Editing a nanobody against alpha-ribazole phosphatase

The target is alpha-ribazole phosphatase from Budviciaceae, possibly a single domain of it. The site is a largely helical surface where exposed nonpolar side chains lie beside polar and charged ones.

Target sequence: MSLHNTYYVLRHGNSLANQQKIVISDIQHGRDAYGLSPWGIAQVVRTLENWPFPKPDIIFHSDFKRTTETAALVSDHLSVPLKPNPALRERYFGDFEKLDDSHYPPVWQHDAEDPEHEFGNVESLESVCARQMAFIKELEQQYNGKHILLVGHGDPLQILLTHFLDKPLNQHRELVHLETAEVRALIPEYDKA

Starting nanobody: EVQLVESGGGQVETGGSLRLSCQASGSISSFDFMAWFRQRPGKEREFVATIEIADNIATYGSSVKGRFTISRDNAKSTVYLQMNSLKPEDTAVYYCYAVRNERDSWGQGTQVTVSS

Residues are numbered sequentially along each chain, without an antibody numbering scheme. Every structure and outcome here reflects a computed view of the interface rather than a laboratory measurement.

At the start, the binder's framework residues Phe37 and Trp106 rest on target Pro38, and its Phe47 covers target Ile41, Ala42 and Val45. Binder Lys65 forms a salt bridge with target Glu49, and the three CDR loops supply the other contacts. Each trial edits the best design so far and is compared with it.

Trial 1. What happens on changing phenylalanine 33 to alanine in CDR1 and valine 99 to tyrosine in CDR3? Result: Predicted affinity falls, and the edits are dropped. Both original residues touch target Trp39, and Phe33 also meets target Ala42. Reshaping that nonpolar cover may spoil the fit, but the variant cannot be placed reliably, so its contacts are unknown.

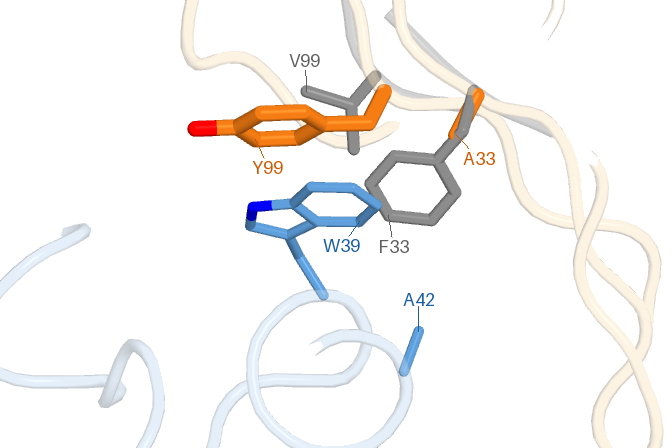
Phenylalanine 33 to alanine and valine 99 to tyrosine, with old side chains gray, new ones orange, and target Trp39 and Ala42 blue. Throughout, dashed lines are the polar contacts of just the one model drawn; the text follows the consensus of the predictions, so the two can differ.

Trial 2. What about phenylalanine 33 to histidine, with tyrosine 97 to glutamate in CDR3? Result: Computed binding goes down sharply, and neither edit stays. The original rings lie against target Pro38, Trp39 and Ala42. No dependable pose emerges, though a charge beside nonpolar proline could be costly.

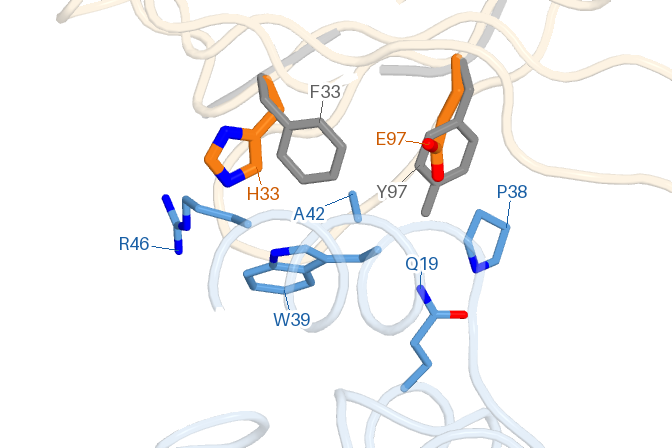
Phenylalanine 33 to histidine and tyrosine 97 to glutamate, overlaid on the earlier pose near target Pro38, Trp39 and Ala42.

Trial 3. How do glutamate 52 to asparagine in CDR2 and glutamate 102 to aspartate in CDR3 fare? Result: The pair is predicted to be harmful and is discarded. The glutamates form salt bridges with target Arg46 and Lys21, respectively. Asparagine lacks the charge and aspartate has less reach, but the new geometry is too uncertain to show which matters.

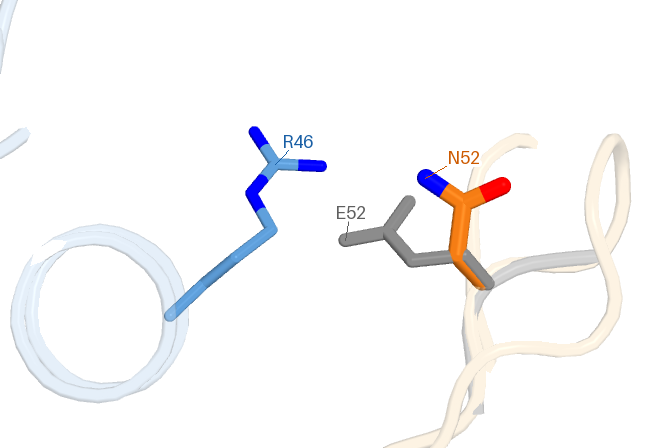
Glutamate 52 to asparagine, overlaid on the earlier pose near target Arg46.

Trial 4. What follows from threonine 59 to aspartate in CDR2 and aspartate 104 to threonine in CDR3? Result: Predicted affinity falls steeply, so both are dropped. Binder Thr59 touches target Val45 and Glu49, while binder Asp104 hydrogen-bonds to target Gln19. The variant's placement is unclear, but an acid at 59 might repel that glutamate.

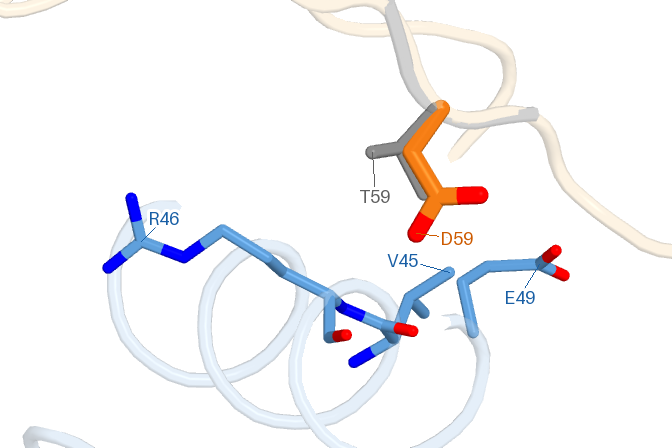
Threonine 59 to aspartate, overlaid on the earlier pose near target Val45, Arg46 and Glu49.

Trial 5. And glutamate 52 to tyrosine with aspartate 104 to leucine? Result: Computed binding goes down a long way, and neither is kept. Tyrosine cannot reproduce the salt bridge to target Arg46, nor leucine a side-chain hydrogen bond to target Gln19. Either loss could matter, though there is no trustworthy pose to check.

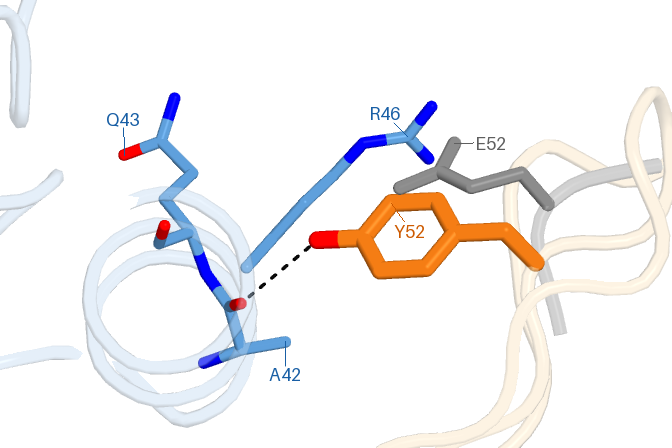
Glutamate 52 to tyrosine beside target Ala42, Gln43 and Arg46.

Trial 6. What do tyrosine 97 to phenylalanine and aspartate 104 to asparagine do? Result: They are predicted to be very harmful and are set aside. The originals contact target Pro38 and Gln19. The edits nearly preserve shape, suggesting that the hydroxyl or the charge matters, but the new contacts are unresolved.

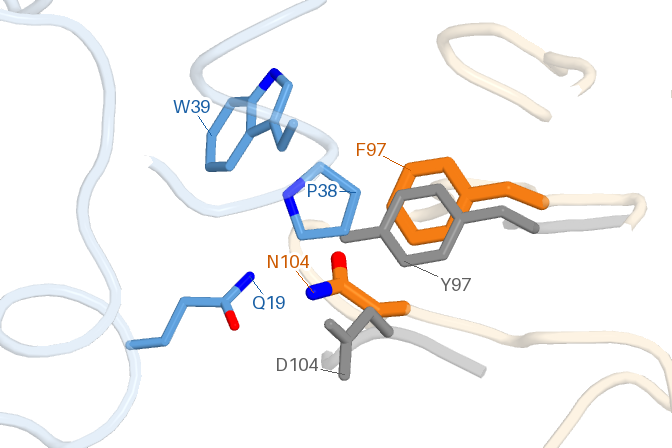
Tyrosine 97 to phenylalanine and aspartate 104 to asparagine beside target Gln19, Pro38 and Trp39.

Trial 7. How does the design take glutamate 52 to isoleucine and threonine 59 to serine? Result: Predicted affinity falls, and both are dropped. The variant has no clear pose. It gives up the charge facing target Arg46 and a methyl group that may help cover target Val45.

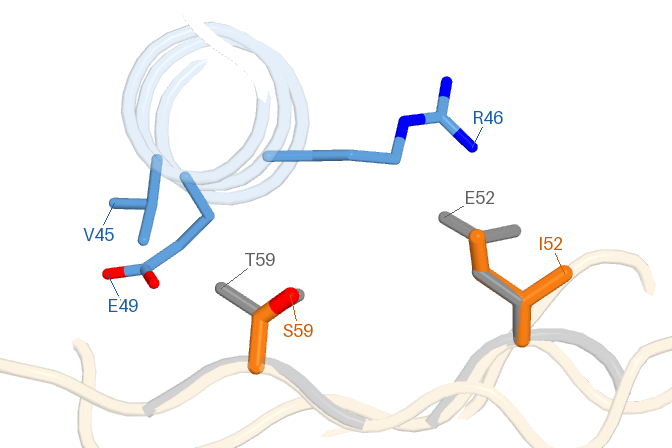
Glutamate 52 to isoleucine and threonine 59 to serine, overlaid on the earlier pose near target Val45, Arg46 and Glu49.

Trial 8. What comes of phenylalanine 33 to tryptophan and threonine 59 to lysine? Result: Computed binding goes down greatly, and neither stays. A larger ring might crowd target Trp39 and Ala42. Lysine could pair with target Glu49 but might also repel target Arg46. Without a reliable structure, these remain guesses.

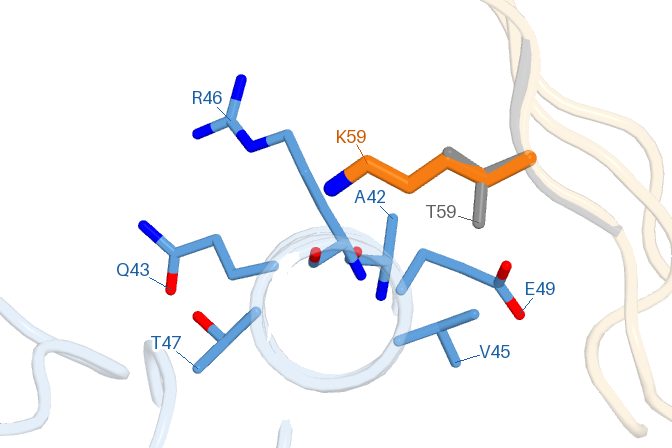
Threonine 59 to lysine, overlaid on the earlier pose near target Val45, Arg46 and Glu49.

Trial 9. What about threonine 59 to valine and valine 99 to proline? Result: The pair is predicted to be strongly harmful and is discarded. Valine removes a hydroxyl near target Glu49, and proline may distort the backbone that faces target Trp39. Where the variant sits is uncertain.

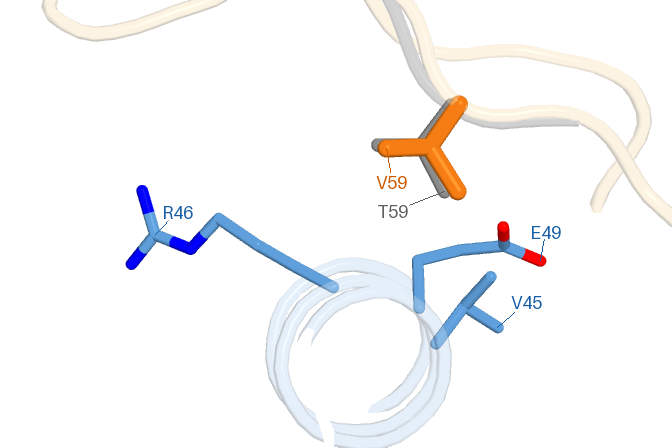
Threonine 59 to valine, overlaid on the earlier pose near target Val45, Arg46 and Glu49.

Trial 10. How does threonine 59 to aspartate fare alongside glutamate 102 to tryptophan? Result: Predicted affinity falls sharply, and both are dropped. The possible repulsion from target Glu49 returns, while a bulky ring replaces the acid paired with target Lys21. No settled pose separates these explanations.

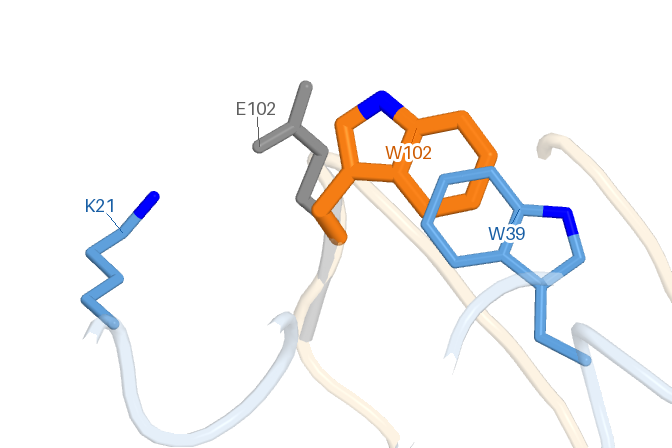
Glutamate 102 to tryptophan, overlaid on the earlier pose near target Lys21 and Trp39.

Trial 11. What follows from threonine 50 to phenylalanine in CDR2 and aspartate 104 to arginine? Result: Computed binding goes down steeply, so neither is kept. Binder Thr50 has no consistent target contact, yet there may be no room for a ring. Arginine lengthens the side chain facing target Gln19 and reverses its charge. The new contacts cannot be read reliably.

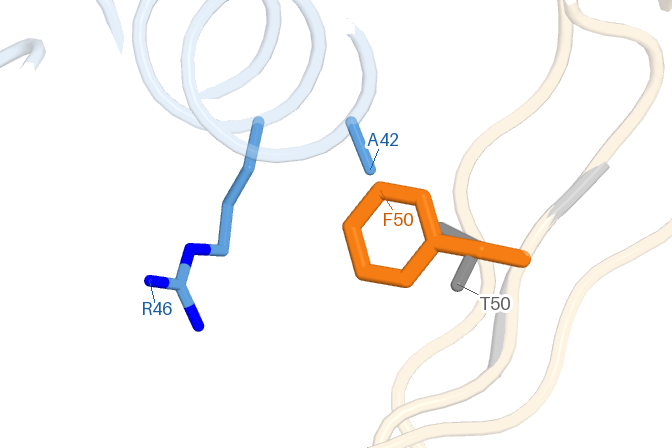
Threonine 50 to phenylalanine, overlaid on the earlier pose near target Ala42 and Arg46.

Trial 12. And phenylalanine 33 to arginine with threonine 50 to serine? Result: Predicted affinity falls, and the edits are set aside. Serine trims a residue with no regular target partner, while arginine brings charge to where a ring meets target Trp39 and Ala42. That may suit the patch poorly, though the pose is doubtful.

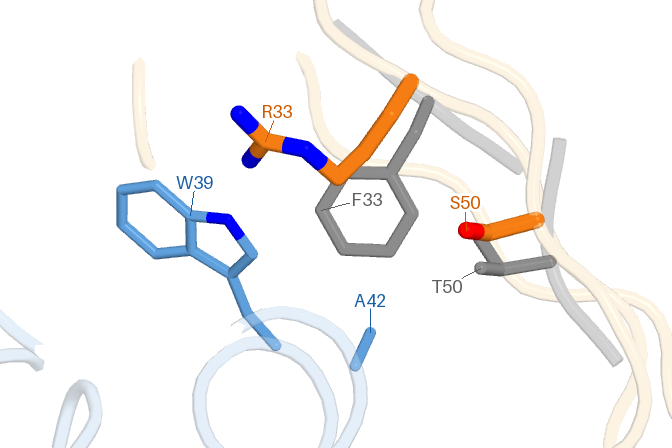
Phenylalanine 33 to arginine and threonine 50 to serine beside target Trp39 and Ala42.

Trial 13. What do tyrosine 97 to lysine and aspartate 104 to serine do? Result: They are predicted to be very harmful, leaving the starting nanobody as the best design so far. Lysine offers target Pro38 no flat ring, and serine may fall short of target Gln19. The placement is too uncertain to confirm either idea.

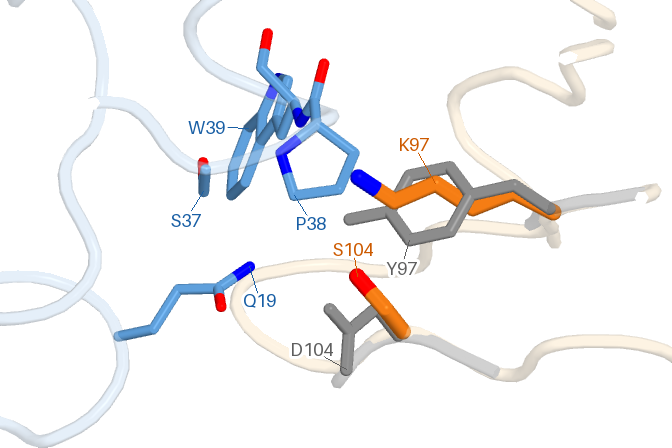
Tyrosine 97 to lysine and aspartate 104 to serine, overlaid on the earlier pose near target Gln19, Pro38 and Trp39.

Trial 14. What happens with valine 99 to tyrosine and asparagine 101 to aspartate, both in CDR3? Result: Computed binding is about unchanged, and the edits are not carried forward. Where binder Val99 rests on target Trp39, tyrosine only grazes target Gln19. Binder Glu102 also loses its contact with that tryptophan, and position 101 has no lasting contact in either form. The contacts do not explain why these losses are tolerated.

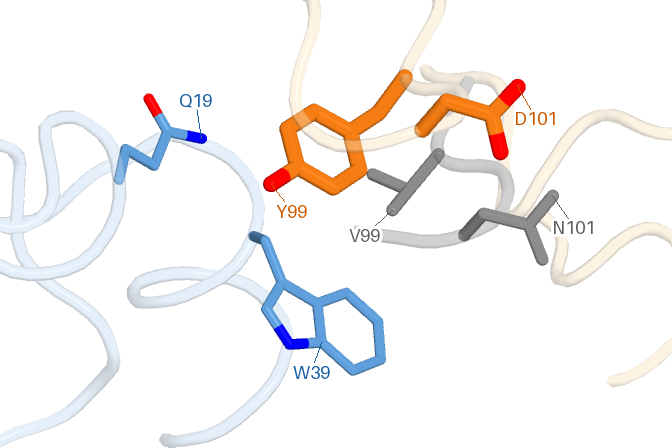
Valine 99 to tyrosine and asparagine 101 to aspartate, with target Gln19 and Trp39.

Trial 15. How do phenylalanine 33 to alanine and glutamate 102 to asparagine fare? Result: Predicted affinity rises greatly, making this the best design so far. Binder Ala33 still touches target Trp39 but no longer Ala42. Position 102 leaves target Lys21 and Trp39, and its new amide, able to donate and accept hydrogen bonds, finds other partners: Asn102 bonds to target Asn14 and the Asn18 backbone and lies against Gln19. Binder Glu52 now also reaches target Trp39, and binder Ile57 meets target Arg46. The smaller alanine may let CDR2 settle closer, but neither edit can be credited alone.

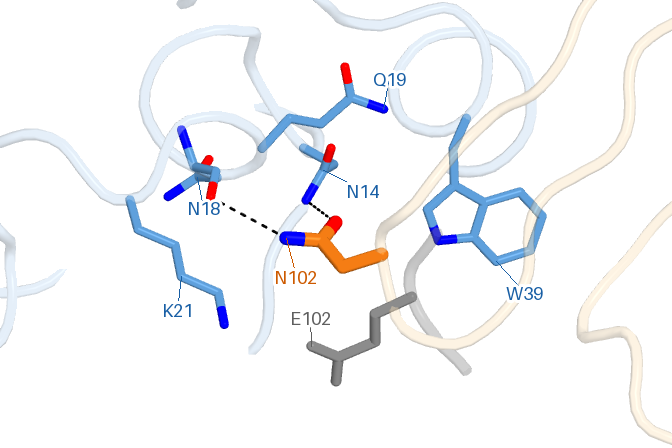
Glutamate 102 to asparagine among target Asn14, Asn18, Gln19, Lys21 and Trp39.

Trial 16. What comes of isoleucine 57 to glycine in CDR2 and asparagine 102 to serine? Result: Computed binding goes down sharply, and both are dropped. Glycine, with no side chain, loses the contact with target Arg46. Serine merely brushes target Gln19 and makes neither hydrogen bond, perhaps because it is too short. A new contact between binder Tyr97 and target Trp39 apparently cannot compensate.

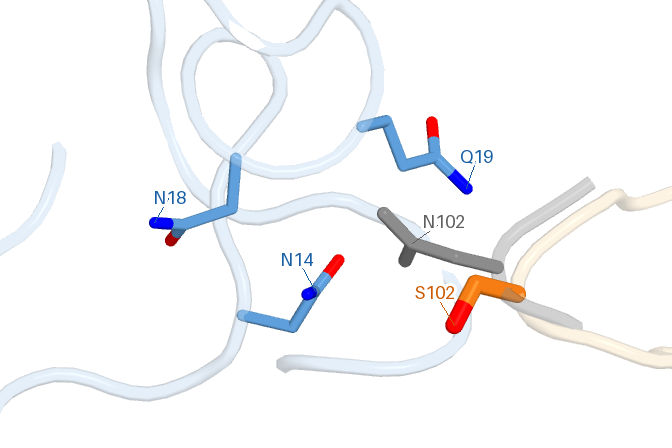
Asparagine 102 to serine beside target Asn14, Asn18 and Gln19.

Trial 17. What about arginine 100 to lysine in CDR3 and asparagine 102 to aspartate? Result: The pair is predicted to be harmful and is not kept. Neither residue at 100 consistently touches the target. Aspartate restores a salt bridge to target Lys21 but gives up target Asn14, Asn18 and Gln19, suggesting that a neutral amide suits this spot better than an acid.

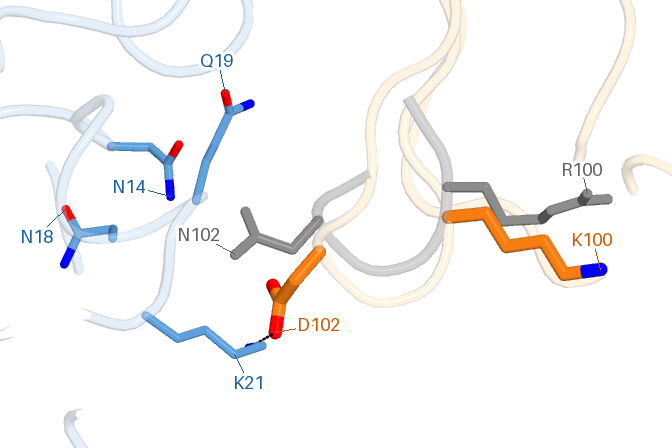
Arginine 100 to lysine and asparagine 102 to aspartate, with target Asn14, Asn18, Gln19 and Lys21.

Trial 18. What follows from valine 99 to tyrosine and arginine 103 to lysine, both in CDR3? Result: Computed binding goes up, and both edits are kept. Tyrosine preserves valine's contact with target Trp39 and may offer it a broader surface. Position 103 has no stable target contact before or after, though an indirect effect is possible. Binder Asn102 gains a hydrogen bond to the backbone of target Gln19, and binder Asp104 now touches target Pro38.

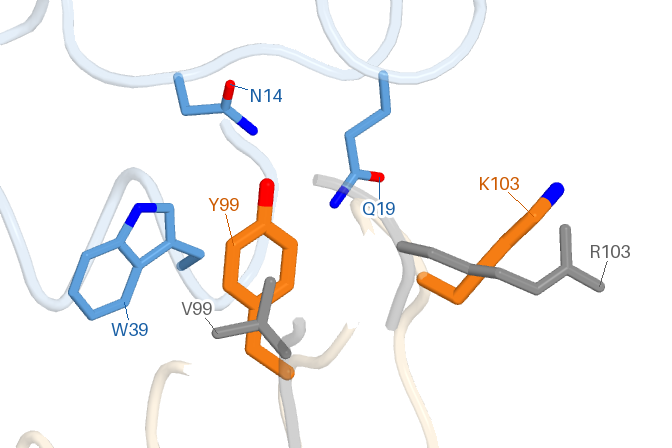
Valine 99 to tyrosine and arginine 103 to lysine, with target Asn14, Gln19 and Trp39.

The best design overall comes from trial 18 and carries Ala33, Tyr99, Asn102 and Lys103. Its predicted affinity is far above that of the start, and its interface is modelled with confidence.

Final nanobody: EVQLVESGGGQVETGGSLRLSCQASGSISSFDAMAWFRQRPGKEREFVATIEIADNIATYGSSVKGRFTISRDNAKSTVYLQMNSLKPEDTAVYYCYAYRNNKDSWGQGTQVTVSS

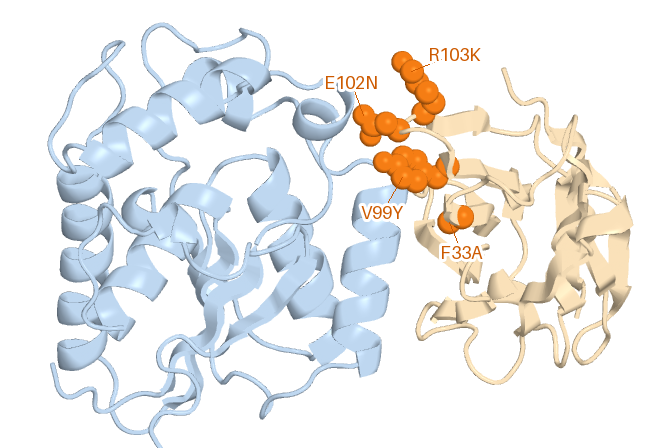
The whole final complex, with the target pale blue, the binder pale orange and side chains that differ from the start as orange spheres.

What does this target want from a binder? The predictions favor aromatic cover for its exposed proline and tryptophan. Binder Phe37, Tyr97 and Trp106 surround target Pro38, while binder Ala33 and Tyr99 meet target Trp39, whose backbone hydrogen-bonds to binder Tyr97. Context matters: Ala33 and Tyr99 together lower predicted affinity in the starting nanobody, yet belong to the best design alongside Asn102 and Lys103.

Along the helix, the predictions favor keeping binder Phe47, Thr50 and Thr59 over target Ala42 and Val45, binder Glu52 and Ile57 against target Arg46, and binder Lys65 opposite target Glu49. Around target Gln19, they favor a short neutral amide at binder position 102 and aspartate at 104.

Because the edits come in pairs, the warnings are tentative. The predictions lean against charge at binder positions 59 and 97, large or polar replacements at 33, a ring at 50, glycine at 57, proline at 99, and losing the acids at 52 and 104 or the amide at 102.